Engineer: What is the target, and where is the site?

Analyst: It is chorismate mutase from a Spirochaetales bacterium. The site combines a helical surface, neighboring loops and a short strand. All structures and binding effects here are computed, not measured.

Engineer: The target sequence is: MESRVVAIRGAIQIAEDSCTAIGEATGRLFHAICMANTLLEEEMISIMFSLTPDLKSMNPATALRRNYPSIMVPLFCTQEAVIEGMLPRTIRVIIHCYSTREEIKHIYLDGAATLRRDLENNYS

The starting antibody Fv is: VH: QVHLVQSGAEVKEPGSSVTVSCKASGGSFRTSYVSWVRQAPGQGLEWMGGIIIIFGSTTSAQRFQGRVTFTADESTTTVYMDLSSLRSDDTAVYYCARLELELLGNYVIPLLASLESWGQGTLVTVSS VL: EIVMTQSPATLSLSSGERATLSCRASRSLLFQLAWYQQKPGQAPRLLIYDISKRATGFSARFAGSGSGTEFTLTISSLQSEDSAIYYCQQFLVGRPSTFGQGTKVEIK

Computed backbone of the complex, before any changes:
Amino acid sequence: MESRVVAIRGAIQIAEDSCTAIGEATGRLFHAICMANTLLEEEMISIMFSLTPDLKSMNPATALRRNYPSIMVPLFCTQEAVIEGMLPRTIRVIIHCYSTREEIKHIYLDGAATLRRDLENNYS
Amino acid sequence: QVHLVQSGAEVKEPGSSVTVSCKASGGSFRTSYVSWVRQAPGQGLEWMGGIIIIFGSTTSAQRFQGRVTFTADESTTTVYMDLSSLRSDDTAVYYCARLELELLGNYVIPLLASLESWGQGTLVTVSS
Amino acid sequence: EIVMTQSPATLSLSSGERATLSCRASRSLLFQLAWYQQKPGQAPRLLIYDISKRATGFSARFAGSGSGTEFTLTISSLQSEDSAIYYCQQFLVGRPSTFGQGTKVEIK
Repeated sequence: MESRVVAIRGAIQIAEDSCTAIGEATGRLFHAICMANTLLEEEMISIMFSLTPDLKSMNPATALRRNYPSIMVPLFCTQEAVIEGMLPRTIRVIIHCYSTREEIKHIYLDGAATLRRDLENNYS
Repeated sequence: QVHLVQSGAEVKEPGSSVTVSCKASGGSFRTSYVSWVRQAPGQGLEWMGGIIIIFGSTTSAQRFQGRVTFTADESTTTVYMDLSSLRSDDTAVYYCARLELELLGNYVIPLLASLESWGQGTLVTVSS
Repeated sequence: EIVMTQSPATLSLSSGERATLSCRASRSLLFQLAWYQQKPGQAPRLLIYDISKRATGFSARFAGSGSGTEFTLTISSLQSEDSAIYYCQQFLVGRPSTFGQGTKVEIK
């Protein structure tokens, strides 16, 4: 199968707004995405984070760069809009990459697992 | 505690095939990744490939593609490596090694990203 | 294929000395770098995973570090039981993997 551009989504909910909590959660989420999708850095095009507005203590892109000082993939982070009913204290990520695999595995950790049910119902 | 026990030493003719078995006890067999690594006498470690047991999906090193097959039998908690068209330079100790996977919905994620448990090794000698 | 290159081939040191083993990858790695210890007649034993995380059963004398293409295993105070061959490996489940050629550590 030839290589194609795909987008891999992930999210994690954390208990508190602190540098330690954001840093650890960002690392866990990124690691899980890479392991589940068998990603190599050279396949990645961009890594884009978002934070819900109640997370202010640390930029997830900064946390990732600290954990992987040699990372060359462009990183970006934005703040999510305040929307009624939104899941609080959530870090989201999208990774654009090249892949030859037929199945892409989106990763939803801790409280963000409720977001996975929406993806599972895509057939109706 | 996971324990891997491999089949005994074998002596083979060039051109024949060998099957090395690796029986796992302890842990969860279905959520295992099992890799195969060989070591020729006096040489370093050479990765051959592996299998994600729950999905039956396999990956092999390019130099062994077409000659190696990995299978698993859940009823006996045993993984098999079949190597065909044997040559004298296939003489080596063959190891199985395992890592635990976590099942997350329909996905598996390795919690320990390395081969934690190793079998005792199986000497395969290919004589002319 | 990602080539893993280890140096030196042999490291001969006295008991109590600090050993530094190098491993270089032909392409940048994020976290999928492991180290193994192998003694004569034994299977390899996982020592370090995810670059710097120590496996159960190894003392804090063993430390892994590095990023990108350059990785190091340090043994802060060599003991006689540390005499072995040490291998680095790049490894990601579902992808081809490679080992370095090994570094033999000898105690004088």

Numbering runs sequentially along each chain, and residues without VH or VL belong to the target. What happens with VH A113M?

Analyst: VH Ala113, in CDR-H3, only grazes Met35. The mutation is computed to be about neutral, so alanine stays. The new methionine packs against Met35, but VL Leu92 loses that contact, so the two changes may cancel.

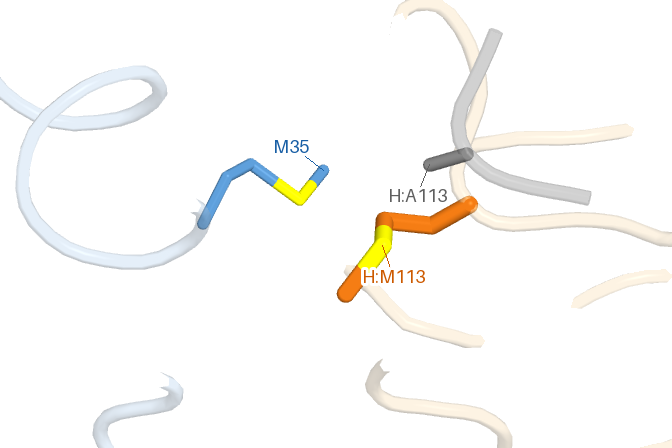
VH A113M beside Met35, with the old side chain gray, the new one orange and target residues blue. Each close-up shows one of several predicted models, with close polar atoms joined by dashes; the discussion ignores those that don't recur across predictions.

Engineer: What about VH Y107N + VL L30Q + VL D50Y?

Analyst: VH Tyr107 lies against Lys105 and Ile107 and hydrogen-bonds to the His106 backbone. VL Leu30 contacts Phe30, Glu41 and Ile71, while VL Asp50 hydrogen-bonds to His31. The combination is computed to be strongly unfavorable, with no reliable binding arrangement. Replacing large packing side chains with polar amides could be costly, but no mutation can be singled out.

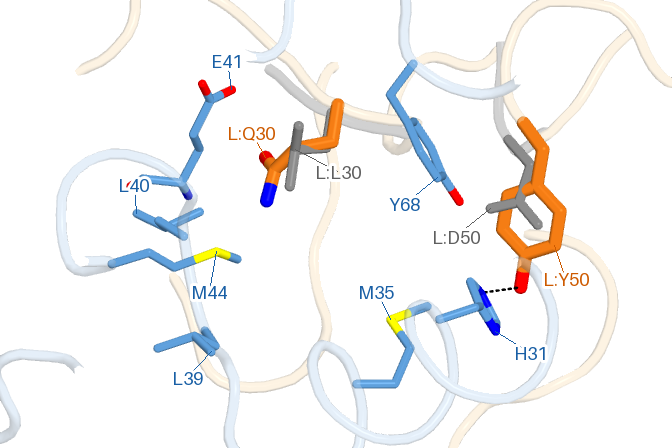
VL L30Q + VL D50Y near His31, Met35, Glu41 and Tyr68.

Engineer: How does VH V108I + VL R95N fare?

Analyst: VH Val108 brushes Ala36. VL Arg95, in CDR-L3, rests on Thr38 and Leu40, hydrogen-bonds to the Thr38 backbone and forms a salt bridge with Glu43, though the like-charged Arg101 is close. This step is computed to be very unfavorable, and the antibody's placement becomes uncertain. Asparagine lacks arginine's reach and charge, a plausible cause, although the isoleucine may contribute.

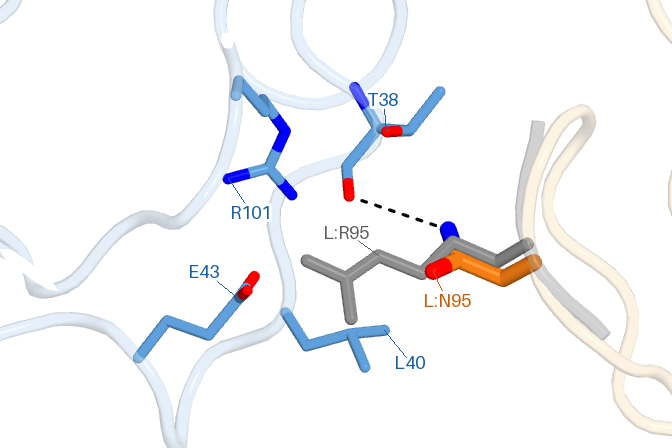
VL R95N with Thr38, Leu40, Glu43 and Arg101.

Engineer: And VH L104Q + VL G94H?

Analyst: VH Leu104 packs against Leu109 on the target's strand, and VL Gly94 skims Thr38. The pair is computed to be favorable and enters the working design. The glutamine lightly touches Tyr108 and Leu109, and the histidine only skims Thr38. These contacts don't explain the gain or show which mutation supplies it.

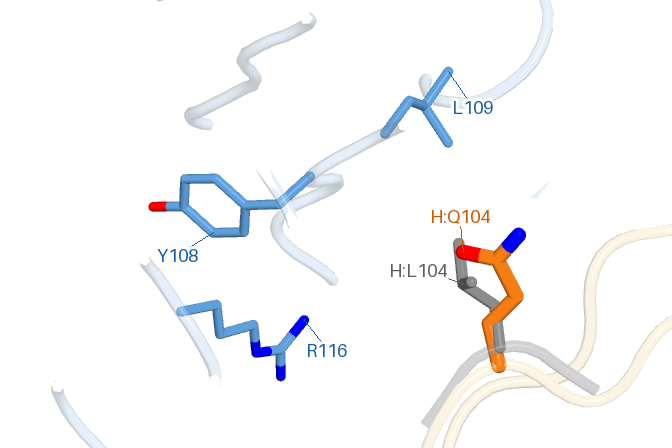
VH L104Q with Tyr108, Leu109 and Arg116.

Engineer: What does VL L30N + VL F31M do?

Analyst: Both sit in CDR-L1. VL Leu30 now contacts Phe30, Glu41, Tyr68 and Ile71, and VL Phe31 nestles against His31, Cys34, Met35 and Tyr68. Replacing them is computed to be highly unfavorable. No dependable complex emerges, perhaps because a polar amide and a flexible chain fit this largely nonpolar patch poorly.

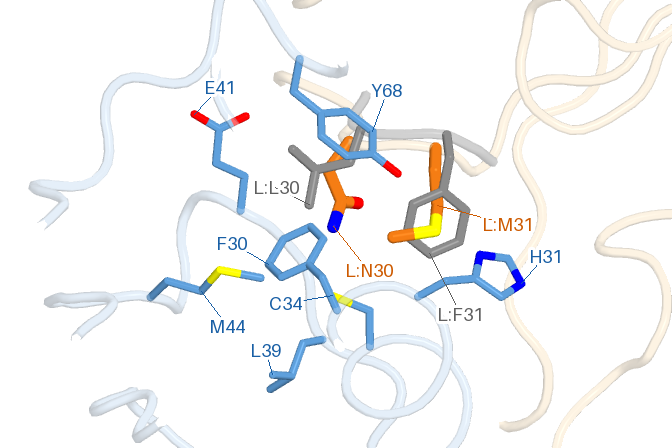
VL L30N + VL F31M near Phe30, His31, Cys34, Glu41 and Tyr68.

Engineer: What if those positions take VL L30Y + VL F31L?

Analyst: The same leucine and phenylalanine contacts are at stake. This too is computed to be strongly unfavorable, with no trustworthy pose. The pair still offers an aromatic and an aliphatic side chain, in reversed order, which suggests that shape matters as well as hydrophobicity.

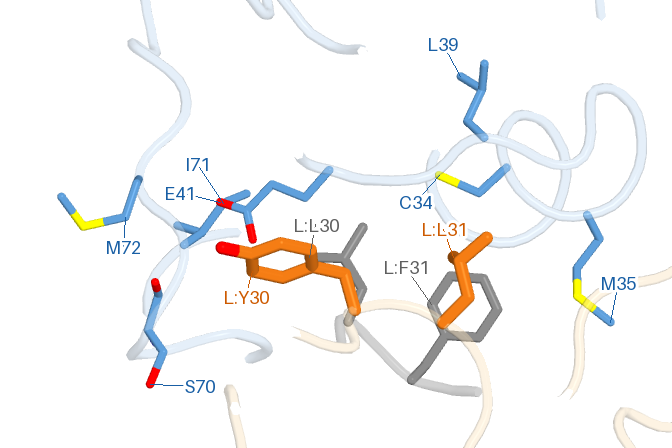
VL L30Y + VL F31L, overlaid on the working design's pose, near Cys34, Met35, Glu41 and Ile71.

Engineer: How about VH A113K?

Analyst: In the working design, VH Ala113 packs against Met35. Lysine is computed to be severely unfavorable, leaving the binding mode unresolved. Since methionine is tolerated here, a positive charge beside a nonpolar residue is a likelier problem than length.

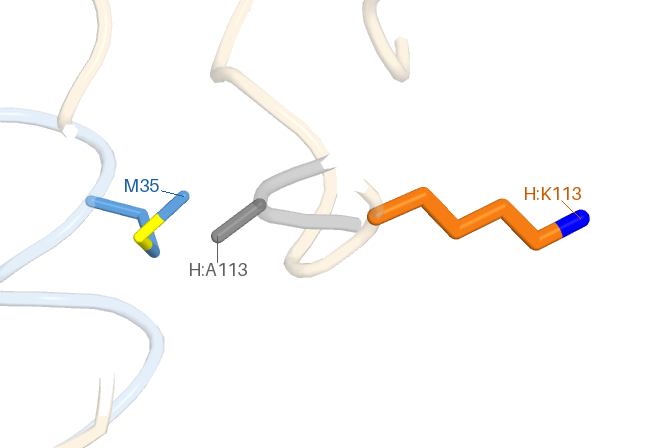
VH A113K beside Met35.

Engineer: What comes of VH I109F + VL F31R + VL R95P?

Analyst: VH Ile109 lightly touches Ala32, Met35, Ala36 and Ile107. VL Phe31 occupies its patch by Cys34, and VL Arg95 holds Thr38, Leu40 and Glu43. Together the mutations are computed to be very unfavorable, and no convincing complex forms. Added bulk, charge in a nonpolar patch or the missing salt bridge could each be responsible.

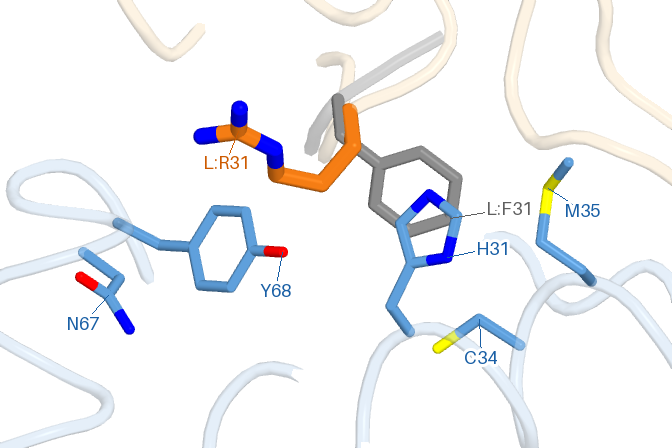
VL F31R, overlaid on the working design's pose, with His31, Cys34, Met35 and Tyr68.

Engineer: And VH L112T?

Analyst: VH Leu112, in CDR-H3, has only a glancing contact with Met35. Threonine is computed to be favorable and joins the working design. Its contact is equally slight, so the interface offers no clear reason. A smaller, more polar residue may suit the loop itself.

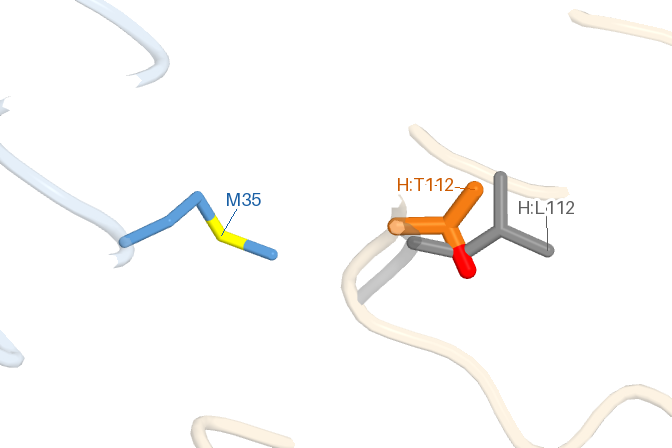
VH L112T beside Met35.

Engineer: What is the effect of VH P110H?

Analyst: VH Pro110 sits against Met35 from CDR-H3. The swap is computed to be markedly unfavorable. Histidine keeps that contact and VL Ser28 gains a hydrogen bond to Glu41, but VH Tyr107 and VH Ile109 both stop packing against Ile107. The larger ring may shift the loop away from the strand.

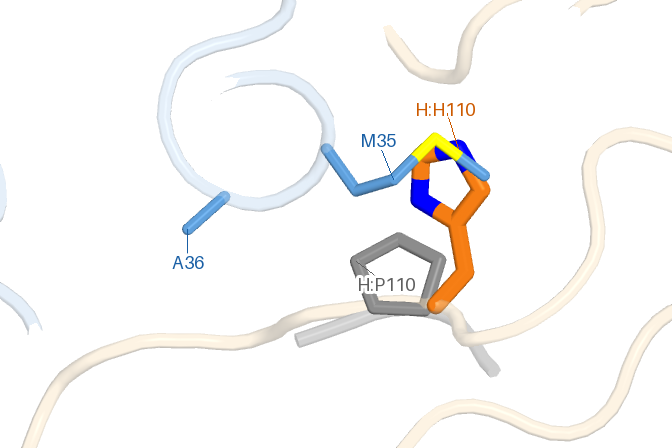
VH P110H with Met35 and Ala36.

Engineer: What about VH P110V + VL F31G?

Analyst: Both original residues contact Met35, and VL Phe31 also meets His31, Cys34 and Tyr68. The step is computed to be highly unfavorable, with no credible placement of the antibody. Glycine probably leaves the aromatic ring's space empty, though valine's share is unknown.

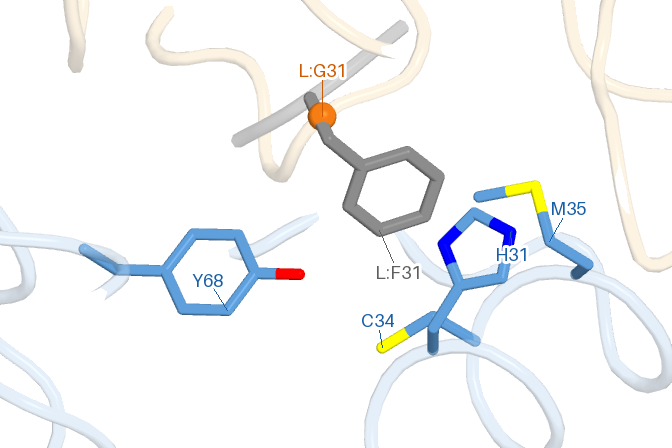
VL F31G with His31, Cys34, Met35 and Tyr68.

Engineer: And VH P110L + VH T112S?

Analyst: VH Pro110 rests on Met35, which VH Thr112 just grazes. Changing both is computed to be strongly unfavorable. Leucine still packs against Met35, but serine makes no lasting target contact. Although VL Ser28 gains its bond to Glu41, VH Tyr107 loses a hydrogen bond to Arg116, and VH Ala113 loses its Met35 packing. Either mutation might disturb the loop.

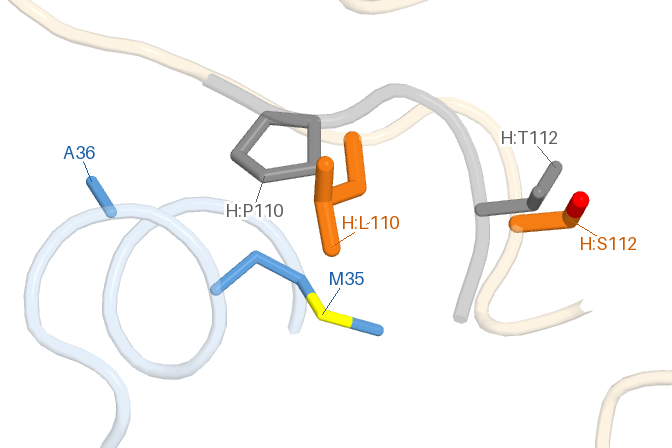
VH P110L + VH T112S with Met35 and Ala36.

Engineer: How does VH I53P + VH P110G + VL H94G turn out?

Analyst: VH Ile53, in CDR-H2, has no persistent target contact. VH Pro110 lies on Met35, and VL His94 skims Thr38. The set is computed to be favorable and is carried forward. VH Pro53 stays clear of the target, VH Gly110 brushes His31 and Met35, and the restored VL Gly94 skims Thr38.

Nearby, VH Val108 gains a backbone-to-backbone hydrogen bond with Ala36, VH Leu111 packs against Met35, and VL Ser28 bonds to Glu41. VH Tyr107 gives up its His106 backbone bond, and VH Ala113 its Met35 packing. Glycine may let CDR-H3 settle in a way larger residues cannot, but its effect is not isolated.

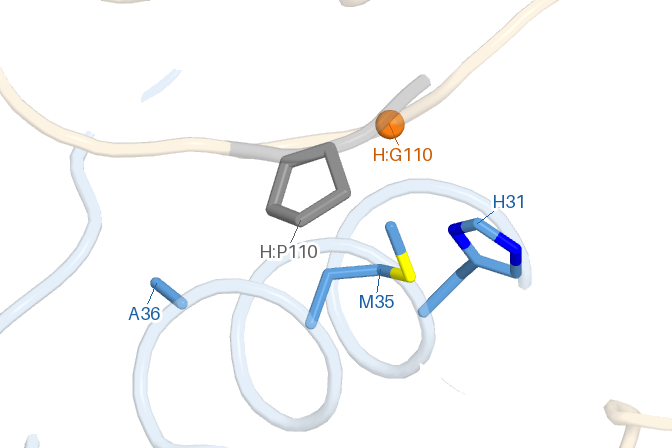
VH P110G with His31, Met35 and Ala36.

Engineer: What happens with VH V108L + VL F31N + VL D50E?

Analyst: VH Val108 has that backbone bond to Ala36, VL Phe31 fills its usual patch, and VL Asp50 bonds to His31. The result is computed to be very unfavorable. Leucine keeps the backbone bond and adds Met35 packing, glutamate keeps the His31 bond, and VL Gly68 gains a backbone bond to Ser70. Asparagine, however, retains only Tyr68, so lost packing against His31, Cys34 and Met35 is the likeliest cause.

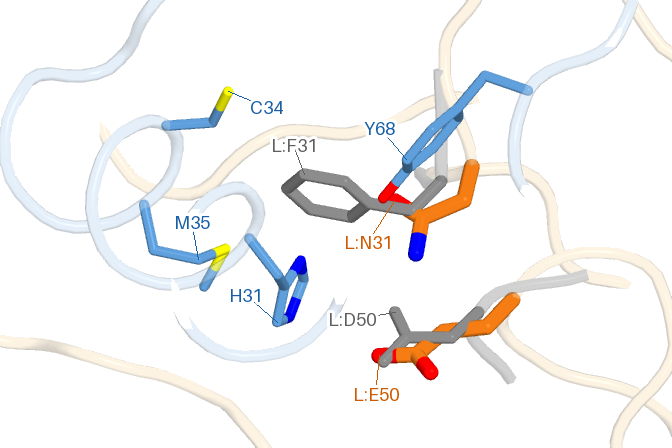
VL F31N + VL D50E with His31, Cys34, Met35 and Tyr68.

Engineer: Which design is best overall?

Analyst: The one carrying VH I53P + VH L104Q + VH P110G + VH L112T. It is computed to be far more favorable than the start, with a confidently modelled interface.

Its sequence is: VH: QVHLVQSGAEVKEPGSSVTVSCKASGGSFRTSYVSWVRQAPGQGLEWMGGIIPIFGSTTSAQRFQGRVTFTADESTTTVYMDLSSLRSDDTAVYYCARLELELQGNYVIGLTASLESWGQGTLVTVSS VL: EIVMTQSPATLSLSSGERATLSCRASRSLLFQLAWYQQKPGQAPRLLIYDISKRATGFSARFAGSGSGTEFTLTISSLQSEDSAIYYCQQFLVGRPSTFGQGTKVEIK

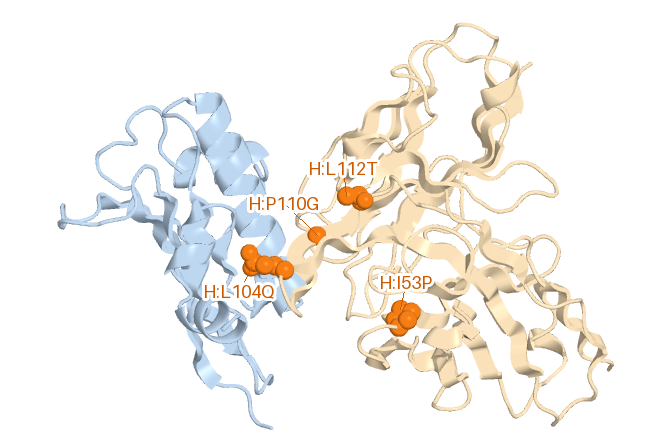
The whole final complex, with the target pale blue, the binder pale orange and side chains that differ from the start as orange spheres.

Engineer: So what does this target want from a binder?

Analyst: The predictions favor nonpolar packing around Met35 and Tyr68, supplied by VL Leu30, VL Phe31, VL Leu92 and VH Leu111. Polar partners surround it: VL Arg27 for Glu42, VL Arg95 for Glu43, VL Ser28 for Glu41, VL Asp50 for His31 and VL Ser67 for Ser70.

Along the strand, they favor aromatic VH Tyr107 and aliphatic VH Ile109 against Ile107. VH Gln104 suits this edge, hydrogen-bonding in the final model to Arg116 and the Tyr108 backbone. CDR-H3 does best with glycine at VH 110 and threonine at VH 112, with the VH Val108 backbone meeting Ala36.

The predictions argue against bulk at VH 110 and positive charge at VH 113. They also discourage replacing VL Leu30, VL Phe31 or VL Arg95, although that evidence comes only from combined mutations.